Student: The target is ribosome-binding factor A, a bacterial protein that helps the small ribosomal subunit mature. Where does the 93-residue minibinder sit on it?

Target sequence: MKRQRARRLGELLKKEISDIILREVKDPRIGFISVTDVEVSNDLRHAKVFVSVYGDEKERKETMEGLEKATGYIRKLIGERVKVYYTPEILFRYDDSLEHGARINELLKKVKEEEESDREEG

Starting binder: SIIDIIREIFRKYVKFAKTLLENIGGYELPGIDDDEDFLDAFFDYFLGNGNDEAFAPFGSARKRRIYKRMILKMRKQYLFLKRVLKRQLRKQQ

This is the structural model for those sequences.
């Protein structure tokens, strides 16, 4: 029962936090992101928000810093939008499982280097 | 191989794009199994036909501009990789 309520709140928070980040948060450090999951503790007081960032390591770092600075504002807006007894405390975590911005950039670099060395000049 | 590397990049782009579409309100492209066909549809949705409505979920004009710029950048990289893939597949013949 408690695990089901935490999962349902996590699903609701995923939608609301995604909308807040996309529509309300204006920090220029926050780049091209998606919210991949929200894990809510069984007591409903804490929420881990997992995010994926498209871009290089610098863009990832700046995005995570911007989200961390915006945490209080995001939590305030959650409290205004979501009817819960206690608005969960928010922690942003980078999601390595979907996408590694540095890894994509390494793969792109490798492809560009191999294409350049293999290209016939015509 | 370079073909395998490119296909892995396409899978990662697909995964990121699907998550973004879920974030913006449950918009869902048709059930497209092929990674290239899915990515073609994804970029057409955001960048085709001057479709500024596709950016409505991002809120402010500034956020819409940031996301449009990044989707354009992602498409540029995608189109480069498609061209490389086509050339590499020709070499196999």
């Amino acid at each position: 029962m408690k695990r089901q309520r935490a999962r349902r709140l996590g699903e609701l928070l995923k939608k609301e936090i995604s909308d807040i980040i996309l529509r309300e948060v204006k920090d220029p450090r926050i780049g091209f992101i998606s919210v991949t999951d929200v894990e809510v503790s069984n007591d409903l007081r804490h929420a881990k928000v997992f995010v994926s960032v498209y871009g290089d390591e610098k863009e990832r770092k700046e995005t995570m810093e911007g989200l961390e600075k915006a945490t209080g504002y995001i939590r305030k807006l959650i409290g205004e939008r979501v009817k819960v007894y206690y608005t969960p405390e928010i922690l942003f975590r980078y999601d390595d499982s979907l996408e590694h911005g540095a890894r994509i950039n390494e793969l792109l670099k490798k492809v560009k280097e191999e294409e350049e060395s293999d290209r016939e000049e015509g | 191989s370079i073909i395998d590397i490119i296909r892995e990049i396409f899978r990662k782009y697909v995964k990121f794009a699907k998550t973004l579409l879920e974030n913006i309100g449950g918009y869902e492209l048709p059930g497209i199994d092929d990674d290239e066909d899915f990515l073609d549809a994804f970029f057409d949705y955001f960048l085709g036909n001057g479709n500024d409505e596709a950016f409505a979920p991002f809120g402010s004009a500034r956020k819409r501009r940031i996301y449009k710029r990044m989707i354009l950048k992602m498409r540029k990289q995608y189109l480069f990789l498609k061209r490389v893939l086509k050339r590499q597949l020709r070499k196999q013949q």

Tutor: Binder helices 1 and 3 cover the target strands bearing Phe32 and Tyr54. They also reach the target's Leu22 and the following loop on one side, and its helix bearing Leu108 and Val111 on the other. All structures and binding effects here are computed predictions, not measurements. Each variant is made from the template, meaning the best design so far.

Student: What does Y13R+K63R do?

Tutor: Predicted affinity increases, and this becomes the template. In helix 1, Arg13 rests against target Tyr54, which tyrosine only grazed. In helix 3, Lys63 hydrogen-bonded to the target backbone at Ile21 and Val25; Arg63 bonds at Ile30 and Gly31 instead. Arginine's branched tip suits a loop's exposed carbonyls, but neither replacement can be credited alone.

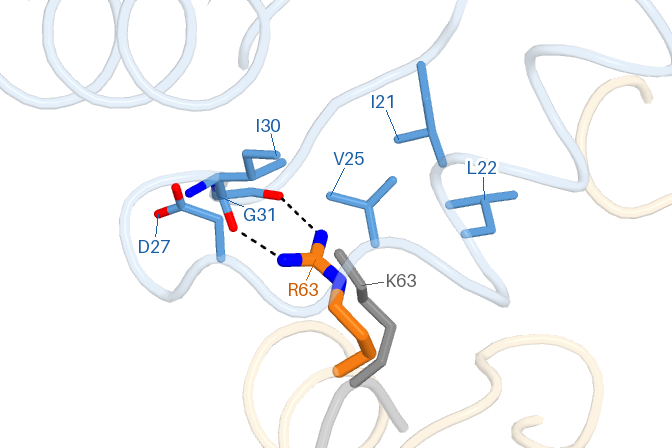
K63R near target Ile21, Val25, Ile30 and Gly31, with the old side chain gray, the new one orange and target residues blue. Throughout, dashed lines are the polar contacts of just the one model drawn; the description keeps to bonds found in a majority of the models.

Student: And A56E, in the loop before helix 3?

Tutor: Predicted binding is about the same, so the template stays. Like alanine, glutamate only brushes target Arg23. Elsewhere, binder Arg87 gains a salt bridge to target Asp118, while binder Gly59 loses its backbone hydrogen bond to target Leu22.

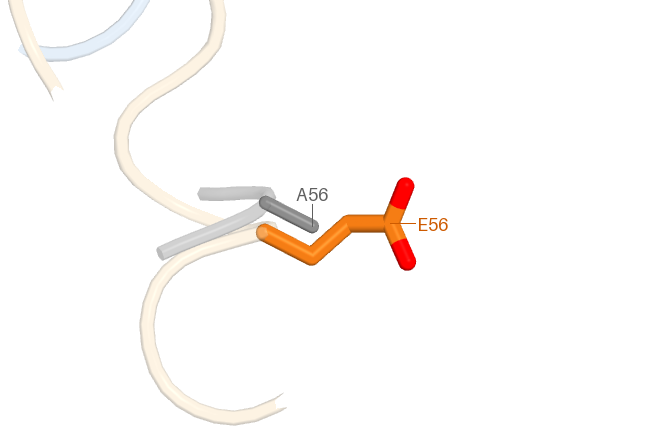
A56E, with no target residue close enough to be drawn.

Student: How about K12F+T19N in helix 1?

Tutor: The pair is level by the score and is not kept. Phe12 retains lysine's contact with target Ile104 and adds His100. Thr19 lay against target Ser34 and Thr36, whereas Asn19 hydrogen-bonds to Ser34 and the Val35 backbone. Such bonds may only repay the cost of removing water from polar groups.

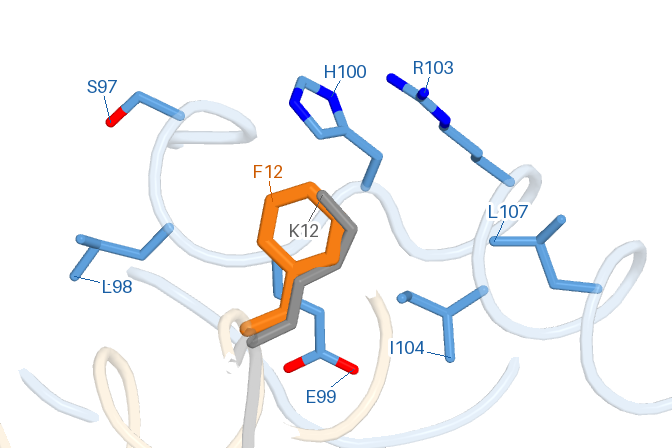
K12F beside target Leu98, His100 and Ile104.

Student: What happens with P57R+R62L?

Tutor: It is predicted to bind far more weakly and is discarded. In the template, loop residue Pro57 skims target Leu22 and Arg23, and Arg62 of helix 3 leans on target Pro28. The variant cannot be placed reliably, so explanations are tentative: losing proline may loosen the loop, Arg57 may repel target Arg23, or leucine may fit poorly at 62.

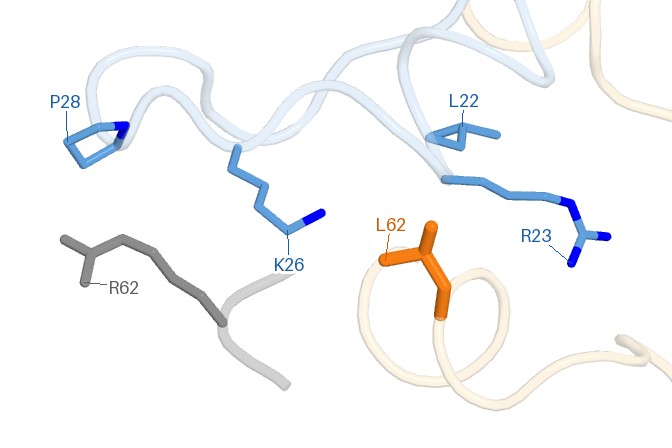
R62L laid onto the earlier design's pose, near target Leu22, Arg23, Lys26 and Pro28.

Student: What about I2M+R63M?

Tutor: Predicted affinity hardly moves, and the template stands. In helix 1, Ile2 met target Val111 and Glu114; Met2 meets Leu107, Lys110 and Val111. Met63 gives up arginine's hydrogen bonds to the target loop and scarcely reaches it. Either those bonds are dispensable or the new packing offsets their loss.

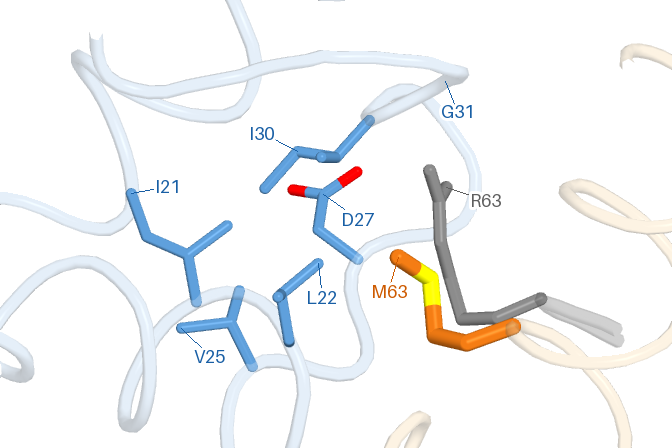
R63M near target Ile21, Leu22, Ile30 and Gly31.

Student: And L20Y+R87K?

Tutor: This is expected neither to help nor to hurt, and is set aside. Tyr20 in helix 1 covers target Phe32 as leucine did, with an added hydrogen bond from its backbone to target Ser34. Lys87 in helix 3 preserves the salt bridge to target Glu115 without arginine's closeness to the positive target Arg119. However, binder Glu22 loses its bridge to target Lys14.

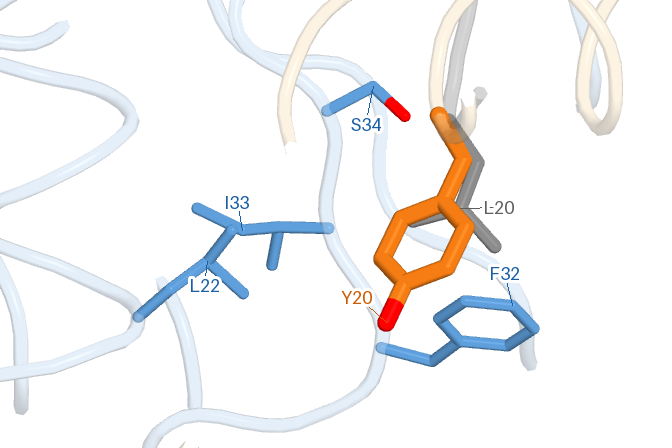
L20Y with target Leu22, Phe32, Ile33 and Ser34.

Student: How does R13F+P57F fare?

Tutor: It roughly ties by the score, leaving the template unchanged. Phe13 contacts target Ile104 instead of Tyr54. Phe57 lies against target Asp19, Leu22 and Arg23, much more fully than proline, while binder Ile71 loses target Phe32. Gains and losses may cancel.

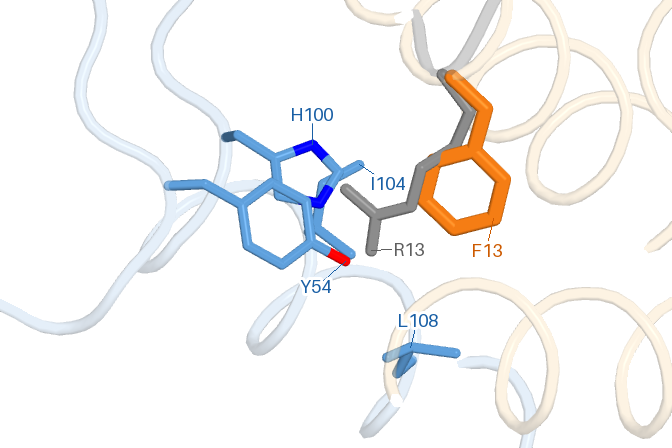
R13F among target Tyr54, His100, Ile104 and Leu108.

Student: What does I24G do in helix 1?

Tutor: Predicted affinity decreases, so Ile24 stays. Isoleucine makes only glancing contact with target Leu22, and the variant has no dependable modelled arrangement to compare. Glycine's flexibility may destabilize the helix.

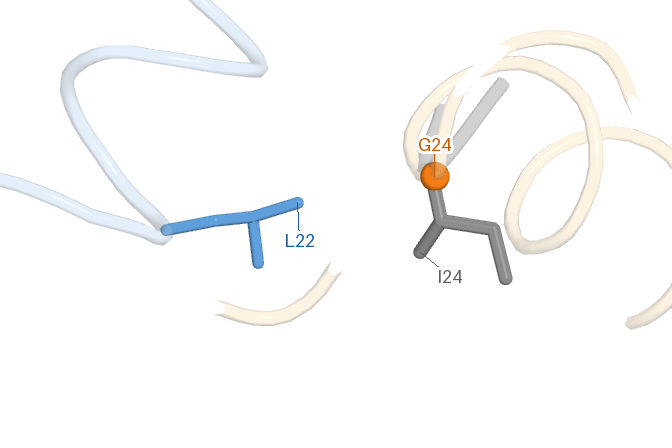
I24G beside target Leu22.

Student: And I24A at the same position?

Tutor: That is predicted to bind about as tightly as the template, which is retained. Ala24 just grazes target Leu22 and Arg23. Since alanine also removes most of the side chain but favors helices, glycine's problem is more plausibly flexibility than lost bulk.

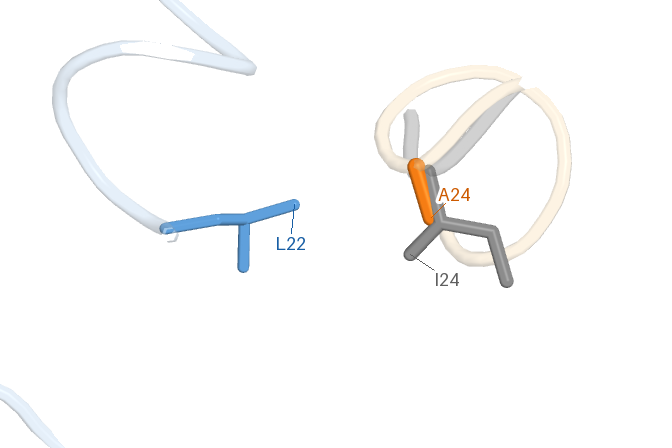
I24A beside target Leu22.

Student: What about L81W in helix 3?

Tutor: It is expected to help, and Trp81 enters the template. Leucine touched target Leu108 and Val111; tryptophan here rests on Leu108. Its broad ring may cover this hydrophobic helix face better. Helix 1 contacts also shift, with binder Lys12 and Phe16 gaining target Leu98 and binder Ile9 losing target Leu107, so the benefit need not be local.

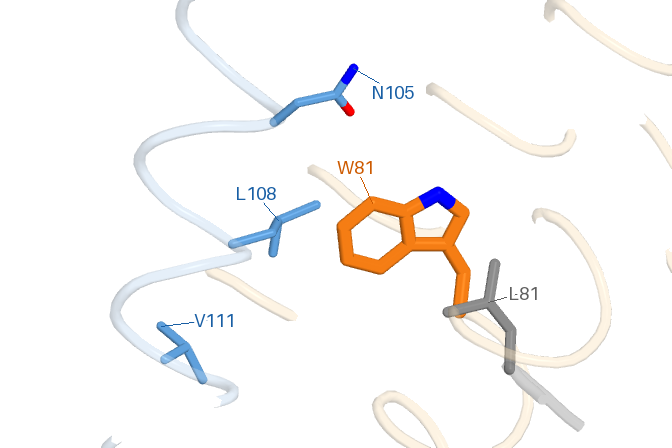
L81W with target Asn105, Leu108 and Val111.

Student: What does A56E do on this template?

Tutor: Predicted affinity is again essentially unchanged, and Ala56 remains. This time glutamate forms a salt bridge with target Arg23, which alanine hardly reached, but binder Gly59 again loses its backbone bond to target Leu22. A salt bridge at an interface's edge often adds little, because water already satisfies both charges.

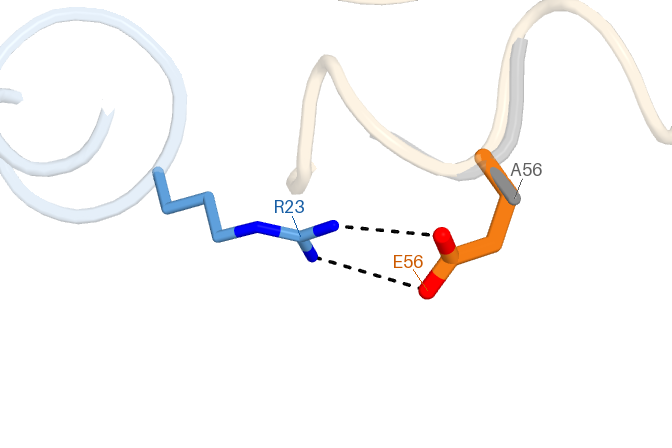
A56E beside target Arg23.

Student: And T19I?

Tutor: The score does not separate it from the template, so Thr19 stays. Isoleucine sits on target Ser34 and Thr36 just as threonine does. Both branch near the backbone, and the tie suggests that threonine's hydroxyl is not essential.

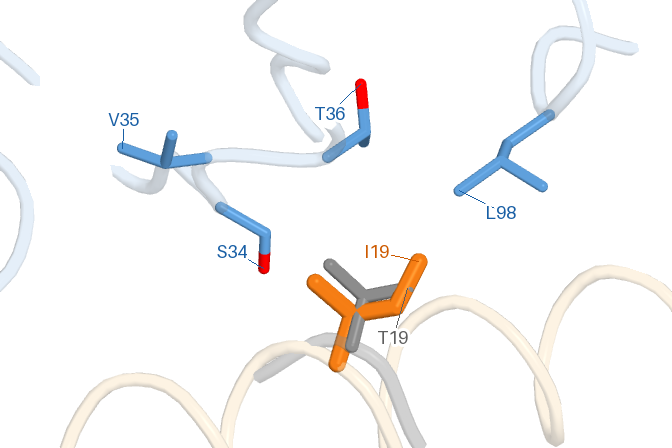
T19I near target Ser34, Val35, Thr36 and Leu98.

Student: How about Q77E in helix 3?

Tutor: This variant is predicted to bind more tightly and becomes the template. Glu77 keeps glutamine's hydrogen bond to target Tyr54 and now also presses against that residue, as does binder Lys73. A charged carboxylate may accept the tyrosine's hydrogen bond more strongly, and could help position Lys73, one helical turn away.

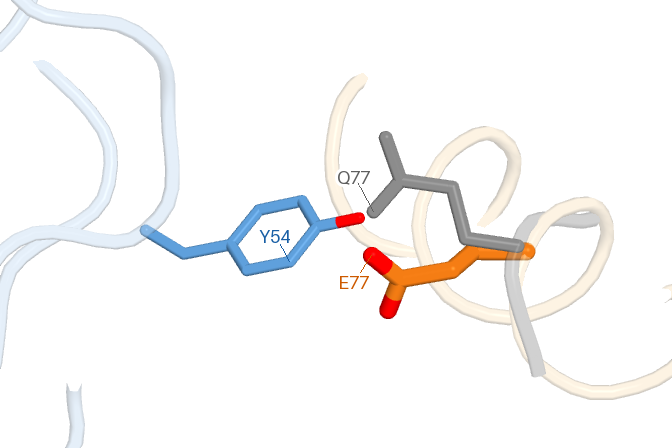
Q77E beside target Tyr54.

Student: What comes of R63K+W81L?

Tutor: It is inferior by the score, so Arg63 and Trp81 stay. Lys63 returns to the target backbone at Ile21 and Val25, leaving Ile30 and Gly31. Leu81 only skims target Leu107, where tryptophan in this template covers Leu108 and Val111. That fits the earlier gain from L81W alone, though the lysine's share cannot be separated.

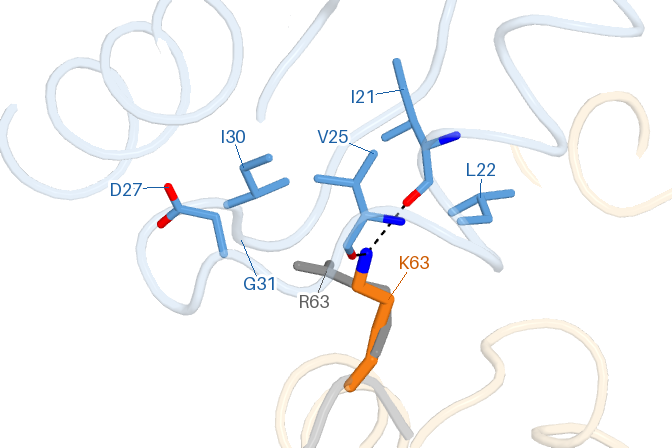
R63K near target Ile21, Val25, Ile30 and Gly31.

Student: And L39F+I71M?

Tutor: Predicted affinity increases, and both are carried forward. Position 39, in helix 2, has no lasting target contact with either side chain. In helix 3, Met71 touches target Phe32 as isoleucine did, and binder Met74 now joins it. Flexible methionine may mold around the ring, or Phe39 may firm up the binder's fold; the pair leaves this open.

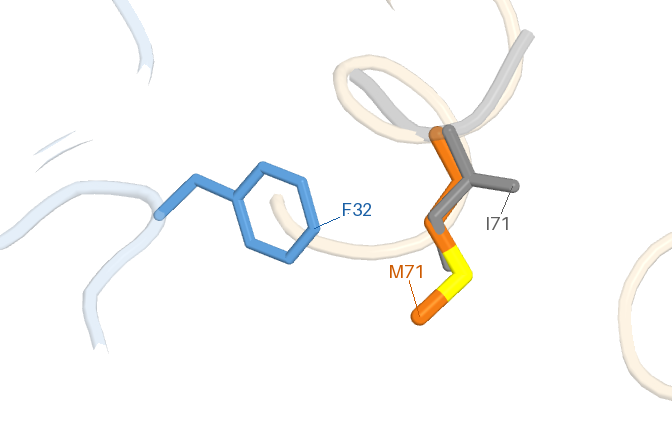
I71M beside target Phe32.

Student: What does A17L do in helix 1?

Tutor: It is superior by the score and becomes the template. Alanine had no persistent target contact, Leu17 only brushes target Phe32, and binder Met74 loses its contact with that ring. The contacts do not explain the gain; better packing within the binder is one possibility.

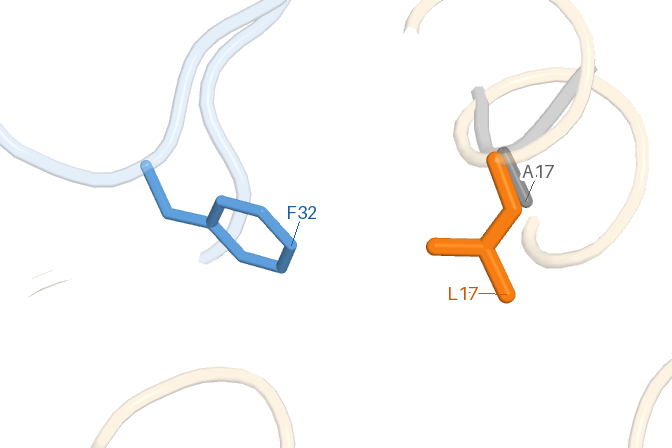
A17L beside target Phe32.

Student: How about E8D, also in helix 1?

Tutor: No real change in binding is expected, so Glu8 stays. Glutamate is marginally in touch with target Ile104, and aspartate with target His100. Shortening so peripheral a side chain while keeping its charge apparently matters little.

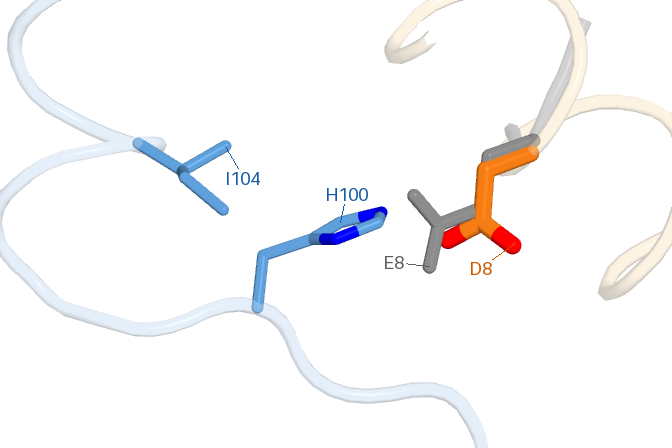
E8D near target His100 and Ile104.

Student: And L20W?

Tutor: Predicted affinity holds steady, and the template keeps Leu20. Tryptophan still lies on target Phe32 and adds a hydrogen bond from its backbone to target Ser34, but binder Thr19 loses target Ser34 and Thr36. As with the tyrosine variant, a larger ring seems to rearrange contacts without net benefit.

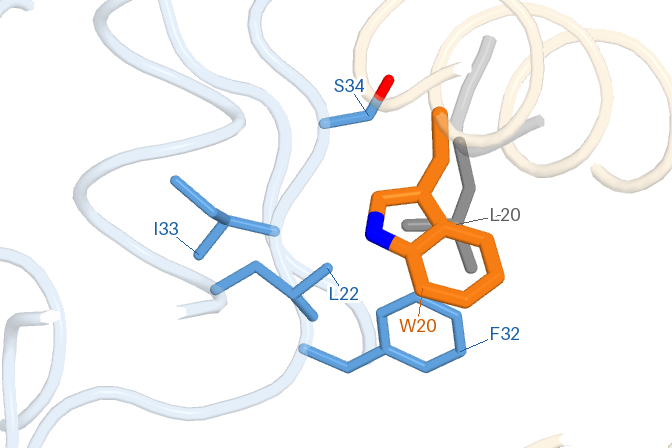
L20W with target Leu22, Phe32, Ile33 and Ser34.

Student: Which design is best overall?

Tutor: The one carrying Y13R+A17L+L39F+K63R+I71M+Q77E+L81W. It is predicted to bind far more tightly than the start, and its interface is modelled with confidence.

Final binder: SIIDIIREIFRKRVKFLKTLLENIGGYELPGIDDDEDFFDAFFDYFLGNGNDEAFAPFGSARRRRIYKRMMLKMRKEYLFWKRVLKRQLRKQQ

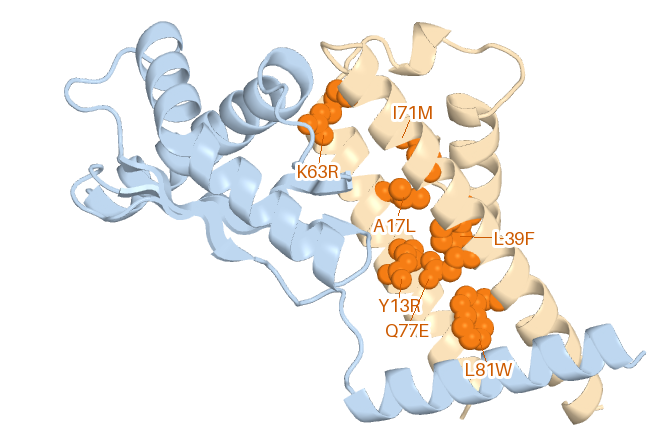
The whole final complex, with the target pale blue, the binder pale orange and side chains that differ from the start as orange spheres.

Student: So what does this target want from a binder?

Tutor: The predictions favor a hydrophobic cover over target Phe32 and Tyr54, supplied by the binder's aromatic Phe16 and Tyr67, Leu20, and methionines at 70, 71 and 74. Binder Asn23 and Tyr67 also hydrogen-bond to the target strand's backbone. Of these, only 20 and 71 are varied, so the others' importance is inferred from contacts.

The clearest single gains are binder Glu77 as an acceptor for target Tyr54, bulky Trp81 against target Leu108 and Val111, and Leu17, whose role is uncertain. Binder Arg13 with Arg63, and Phe39 with Met71, are favored as pairs. Extra bulk at binder position 20 or a salt bridge from 56 brings no evident benefit. The predictions argue against glycine at binder position 24, against returning 63 and 81 together to lysine and leucine, and most strongly against P57R+R62L, beside the target's Leu22 to Pro28 stretch.